The target was an F5/8 type C domain-containing protein from Hexamitinae: MKNYCLETEGASIHYFTSQYHHGCHVTNLIKSDPSCCWFTSAYTPLPQHVVIKLSKPVSIEKLGIFLHGDNNQNPQEIKFHVSSDGANFNEVVYDTCEPRPGDFIWNVQRKNVQYVKYEILENFGGSGAYTTQIYVYGQVE

The starting binder was a nanobody: QVQLVESGGGLVQPGRSLRLSCAASGYTVSNGISAWYRQAPGKQRELVASIFPGGGTYYADSVKGRFTISRDNGKNTVYLQMNSLKPEDTAVYYCNVDPDRYWGQGTQVTVSS

This is the structural model for those sequences.
């Protein structure tokens, strides 16, 4: 099952609300080597979000995130929204994450998705929240 | 209860090396973003280097190739190896974990002939 949320697959950052410094650049979310991360700005409170544009419409089957950390900077409460046009978004995930490293994966069945919005609503007390990678699994339409 | 204790600063001649240490308690450095900042007299505090949960690093242009940030997970300690020191590296160096929230007291680095 292919991850369409990669720069090498033509994914791009459509919009984001904040980032801490250039090393925590939001494009780290769509790189094939996830040694770094996106970190929200320490100067603006949660919620914060990013919108990723896929190179073409996808019938999604799974959404997810990968986290390296297990501390107060971990996302606690998150949402995913999807869109075909970049303007009309539908919520498809609203859940919490334990403060642990690893994959967090949600089964989501939606057709004709070209935009994915990832939103962090809460963390575990940190100044902001990091995410290492976003997964968008499915098949091109 | 987060405490950060920096050490390793001092007075050195140009071209020499120093290794700064930041021992943390009450916060696990291996699983978060840690950074070194510095502040010279009369200047704003500036980012020097960061290390991320996945082990990636970032450096200010002024220190690339000369400074290396690292961490030892077993000792819960973040390091800054500073090679080829220059007078313009003179500053108080601060350890930061949980970006912009927890700071050490700072350690003075002075590079002077």
């Amino acid at each position: 099952m292919k991850n369409y949320c990669l720069e090498t697959e033509g994914a791009s950052i459509h919009y984001f609300t904040s980032q801490y410094h250039h090393g925590c650049h939001v494009t780290n979310l769509i790189k094939s080597d996830p040694s770094c991360c996106w970190f929200t700005s320490a100067y603006t409170p949660l919620p914060q979000h990013v919108v990723i544009k896929l190179s073409k419409p996808v019938s999604i089957e799974k959404l997810g995130i990968f986290l390296h950390g297990d501390n107060n900077q971990n996302p606690q409460e998150i949402k995913f929204h999807v869109s075909s046009d970049g303007a009309n978004f539908n919520e498809v995930v609203y859940d919490t994450c334990e403060p642990r490293p690893g994959d967090f994966i949600w089964n989501v069945q939606r057709k004709n998705v070209q935009y994915v919005k990832y939103e962090i609503l809460e963390n575990f007390g940190g100044s902001g929240a990091y995410t290492t990678q976003i997964y968008v699994y499915g098949q091109v339409e | 209860q987060v405490q950060l204790v920096e050490s390793g600063g001092g007075l050195v001649q140009p071209g020499r090396s120093l290794r700064l240490s930041c021992a943390a308690s009450g916060y696990t450095v291996s699983n978060g973003i840690s950074a070194w900042y510095r502040q010279a007299p009369g200047k704003q505090r500036e980012l020097v280097a960061s290390i991320f949960p996945g082990g990636g690093t970032y450096y200010a242009d002024s220190v690339k190739g000369r400074f290396t940030i690292s961490r030892d997970n077993g000792k819960n300690t973040v390091y800054l190896q500073m090679n080829s020191l220059k007078p313009e590296d003179t500053a108080v160096y601060y350890c930061n974990v949980d970006p912009d929230r927890y700071w050490g007291q700072g350690t003075q680095v002075t590079v002077s002939s």

The site consisted mainly of target loops, around Y20–C24, P34–Y43, H68–Q73 and G126–S127, with F66 on a strand. Residues are numbered sequentially along each chain, not by an antibody scheme. All structures and binding effects were computed, and none was tested experimentally.

The first design combined the binder mutations N31R and D100E, which together were predicted to be neutral for binding. R31 replaced a hydrogen bond to target D70 with a salt bridge, while E100 hydrogen-bonded to target Y20 instead of Y43. These looked like even trades, and the start remained the running best.

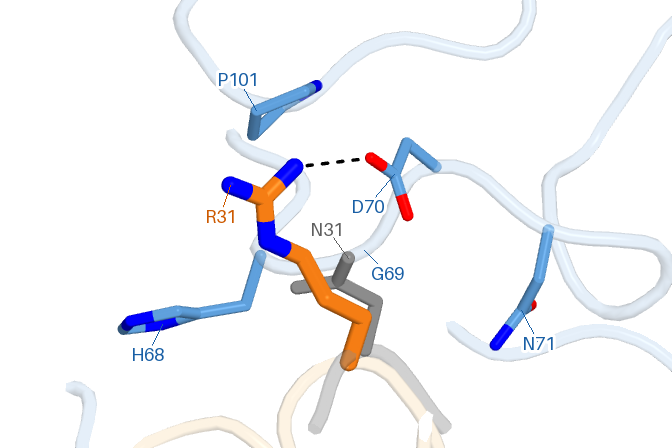
N31R near target G69, D70 and N71, with the old side chain gray, the new one orange and target residues blue. The close-ups each come from a single predicted structure, whose polar contacts are dashed; some don't hold up in repeat predictions, and the text doesn't count them.

With P53M and G54N installed, the model indicated a far inferior binder. P53 had rested against target H68 and Y130, while G54 had only grazed S35 and H68. No reliable bound arrangement emerged, perhaps because this CDR2 loop needed proline's rigidity.

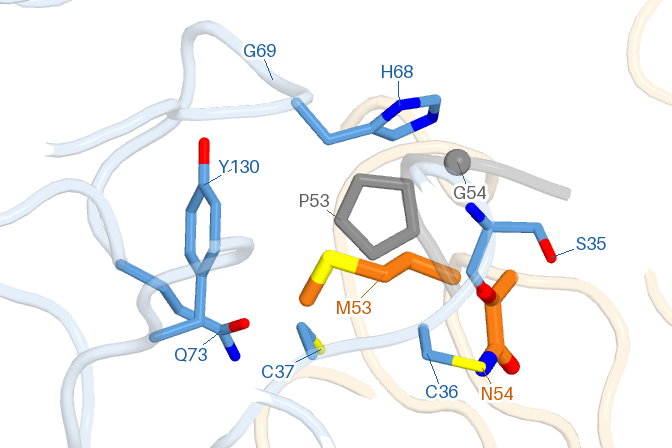
P53M and G54N beside target S35, H68 and Y130.

For T57I with D98Y, predicted affinity fell far below the running best. T57 had hardly met the target, but D98 had hydrogen-bonded to target N72 and S127. The new pose was uncertain; a bulky ring may not have fitted between those polar loops.

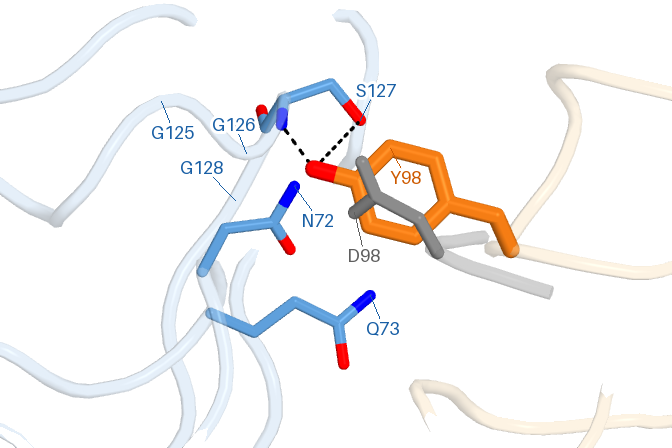
D98Y among target N72, Q73, G126 and S127.

The pair Y27V and D100K was computed to be detrimental. V27, lacking tyrosine's reach and hydroxyl, lost the hydrogen bond to target Q73. K100 lay against target Y20, A42 and Y43 without aspartate's bond to Y43. Either loss could have mattered.

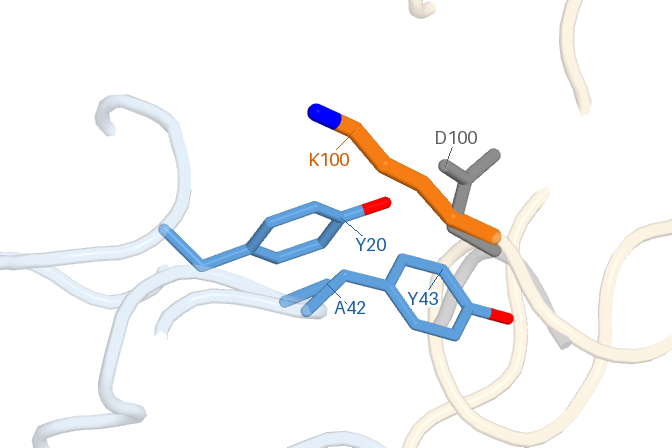
D100K beside target Y20, A42 and Y43.

Installing N31K and R101L gave an inferior binder in the prediction. K31 formed a salt bridge with target D70, but leucine could not reproduce R101's hydrogen bonds to the target backbone at G125 and G126. Bonds from binder Y27 and I33 to target Q73, and from D98 to target N72, also vanished, suggesting a wider disturbance.

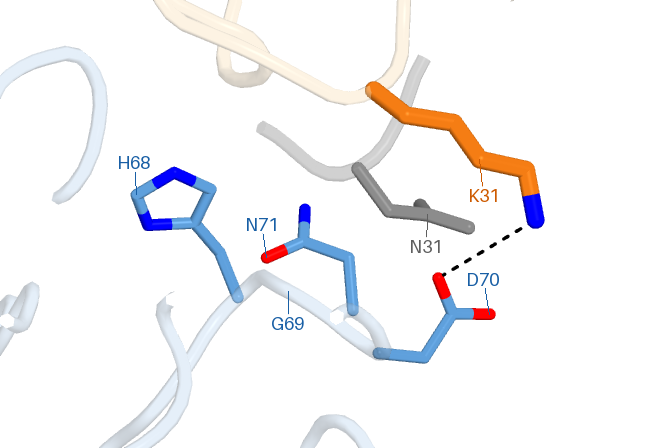
N31K near target D70 and N71.

With D98S and D100V, expected affinity dropped sharply. The two aspartates had anchored CDR3 through hydrogen bonds to target N72, S127 and Y43. This design could not be placed reliably, plausibly because serine was too short and valine too nonpolar to maintain those bonds.

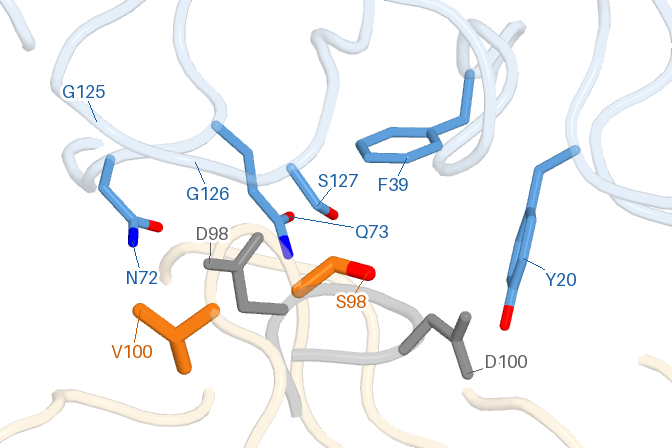
D98S and D100V laid onto the earlier design's pose, near target Y20, N72 and S127.

T28H with P53I was predicted to be strongly detrimental. Neither residue at position 28 engaged the target steadily, and I53 touched target H68 and Y130 just as proline had. The contacts did not explain the decline.

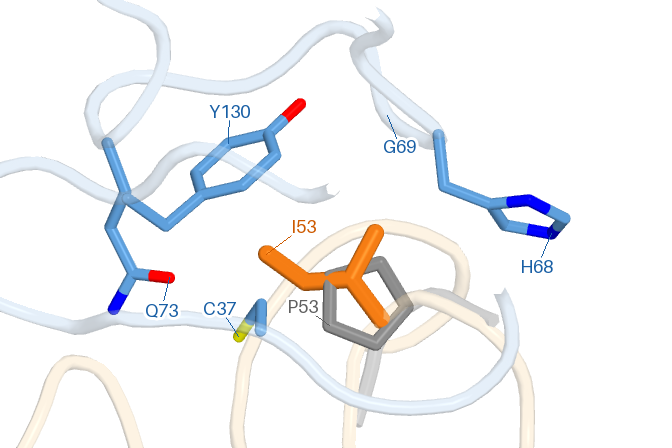
P53I beside target H68 and Y130.

The design carrying G54L and D98N was modeled as a superior binder and became the running best. Where glycine had offered almost nothing, L54 nestled against target P34, S35, F66 and H68, probably burying nonpolar surface. N98 kept the hydrogen bond to target N72 and exchanged S127 for Q73. Binder N31, P99 and D100 gained hydrogen bonds involving backbone atoms, while Y27 and I33 lost their bonds to target Q73. Neither mutation could be credited alone.

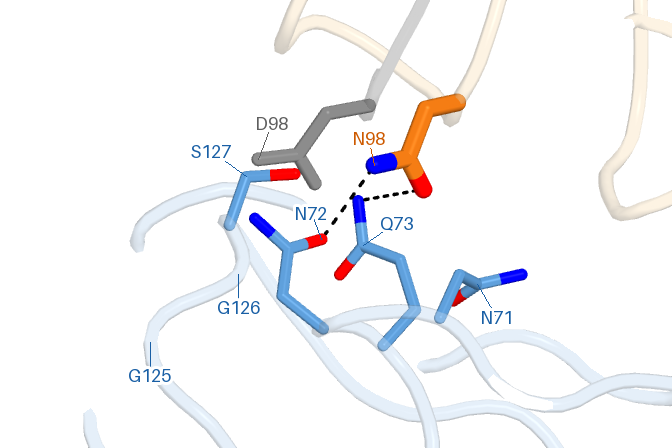
D98N among target N72, Q73 and S127.

Adding F52V and P99L lowered computed affinity greatly. F52 had covered target G23, C24, C36 and C37, while P99 had sat against target Y20 and F39, its backbone bonding to Q73 and S127. No dependable pose remained, possibly through loss of the broad aromatic face or of CDR3's shape.

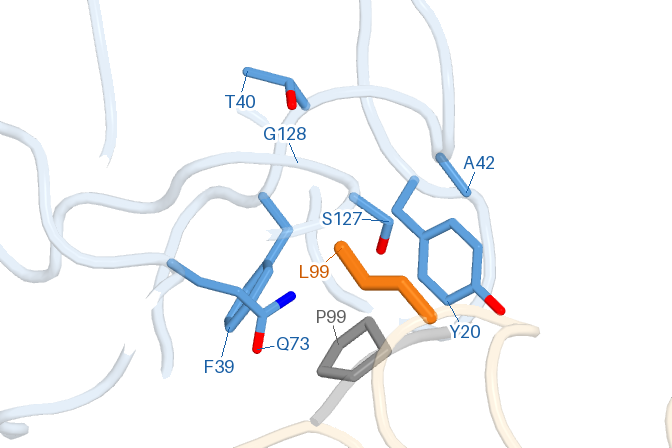
P99L near target Y20, F39, Q73 and S127.

For modeled binding, N31D with S50E was highly detrimental. D31 kept its backbone bond to target N71 but lost its contacts with D70, as might be expected of two repelling carboxylates. E50 gave up serine's hydrogen bond to target H21 and merely brushed that loop.

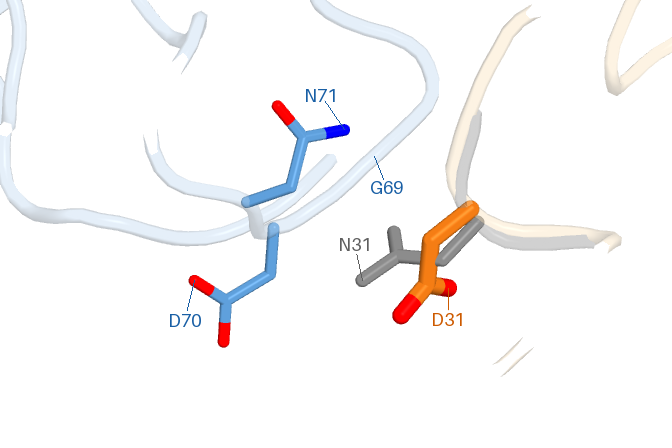
N31D beside target G69, D70 and N71.

With D100E and R101E in place, the prediction was a better binder, and both were carried forward. In the preceding running best, R101 had only skimmed the target; E101 lay against target G126 and hydrogen-bonded to the backbone and side chain of S127, both suitable donors for a carboxylate. E100 preserved the bond to target Y20 that D100 had by then acquired. The gains apparently outweighed losses that included binder S50's bond to target H21 and N31's to the D70 side chain.

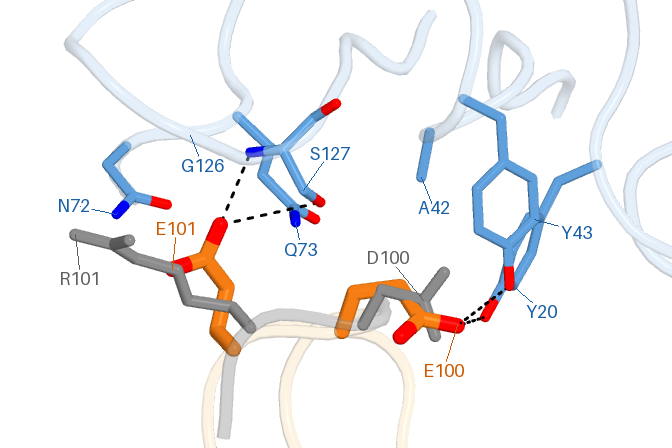
D100E and R101E near target Y20, A42, G126 and S127.

After the reversions L54G and E100D, predicted affinity decreased relative to the running best. Glycine surrendered leucine's packing against target P34 and F66, whereas D100 still bonded to target Y20. That pointed toward position 54 as the cause, without isolating it.

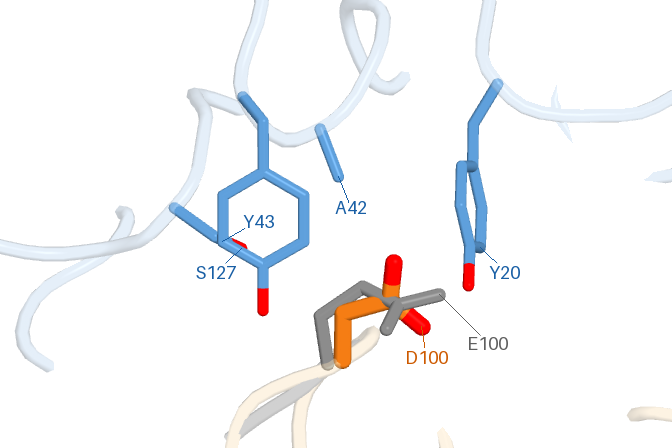
E100D beside target Y20, A42 and Y43.

I33F and E101L were computed to harm binding severely. I33 had contacted target C37, but the larger F33 met Y20 and C24 instead. L101 still touched target S127 without glutamate's hydrogen bonds, suggesting that nonpolar contact was a poor substitute there.

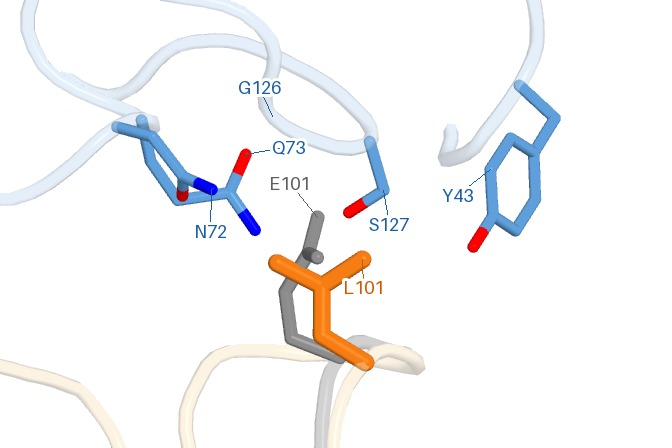
E101L near target G126 and S127.

A design with F52Q and N98R was expected to be a much poorer binder. It removed the ring lying over target C24, C36 and C37 and put a long cation where a compact amide had bonded to target N72. Either could have accounted for the lack of a credible pose.

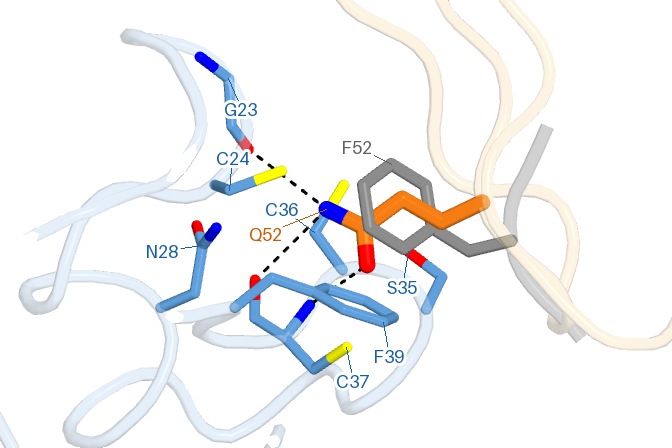
F52Q among target G23, C24, C36 and C37.

With F52Y and N98V, modeled affinity fell steeply, and the binder's placement was again unresolved. Valine's side chain could not hydrogen-bond to target N72. Tyrosine kept the ring but added a hydroxyl that may have crowded the target's cysteine patch, although its separate effect remained unknown.

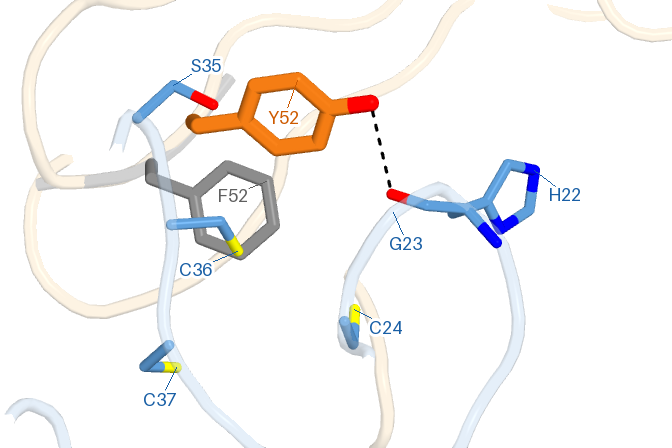
F52Y beside target G23, C24, C36 and C37.

The mutations P53S and N98Q were very detrimental in the prediction, leaving no trustworthy complex. Serine replaced the rigid ring that had met target H68. Glutamine retained an amide, but its extra methylene may have spoiled the fit with target N72 and Q73.

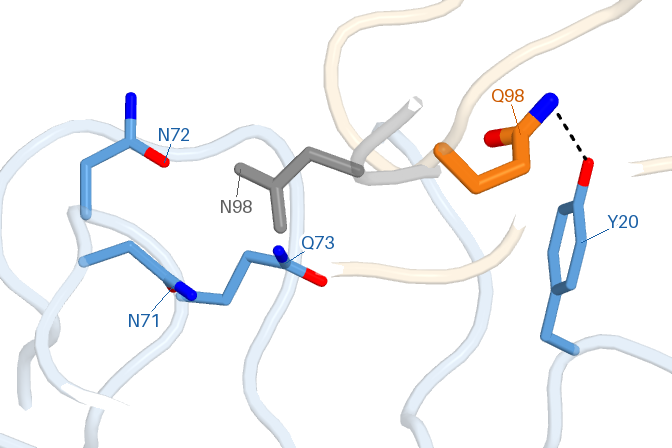
N98Q near target N71, N72 and Q73.

Installing P99S and E101I yielded a far weaker predicted binder. S99 still touched target Y20 and F39 but lost its backbone bond to Q73, although binder N98 gained one. I101 contacted target G126 and S127 without hydrogen bonds. A looser loop and lost polar contacts may both have contributed.

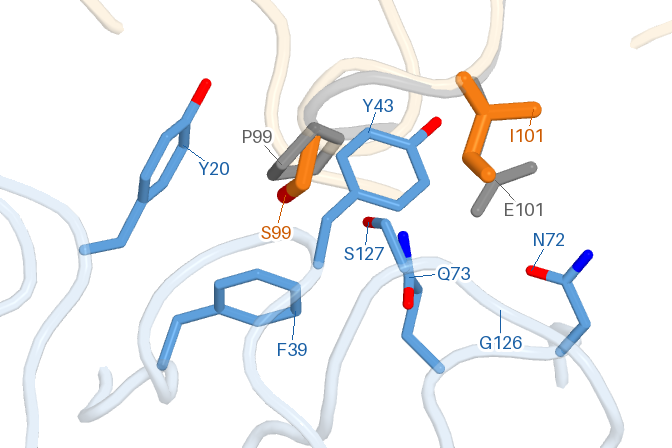
P99S and E101I among target Y20, F39, Q73 and S127.

The best design overall carried G54L, D98N, D100E and R101E, and was predicted to bind far better than the start, with a confidently modeled interface: QVQLVESGGGLVQPGRSLRLSCAASGYTVSNGISAWYRQAPGKQRELVASIFPLGGTYYADSVKGRFTISRDNGKNTVYLQMNSLKPEDTAVYYCNVNPEEYWGQGTQVTVSS

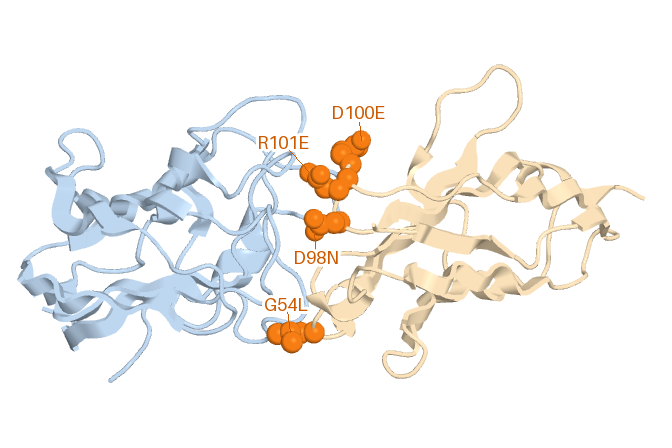
The final complex, with the target pale blue, the binder pale orange and the side chains changed by G54L, D98N, D100E and R101E as orange spheres.

Since mutations came in pairs, preferences at single positions remained inferences. In CDR2, the predictions favored nonpolar packing: phenylalanine at 52 over the target's cysteines, proline at 53 against target H68, and leucine at 54 reaching target P34 and F66. In CDR3, they favored a compact hydrogen-bonding asparagine at 98 for target N72, proline at 99 against target Y20 and F39, and glutamates at 100 and 101 to accept hydrogen bonds from target Y20 and S127. Binder N31 held target D70 and N71, I33 met target C37, and binder Y37, L47 and Y58 lined the target's Y20–G23 loop.

The predictions disfavored designs that replaced F52 or either proline, placed an acid at 31 opposite target D70, enlarged I33 to a ring, made 101 hydrophobic, or strayed from the size and polarity of asparagine or aspartate at 98.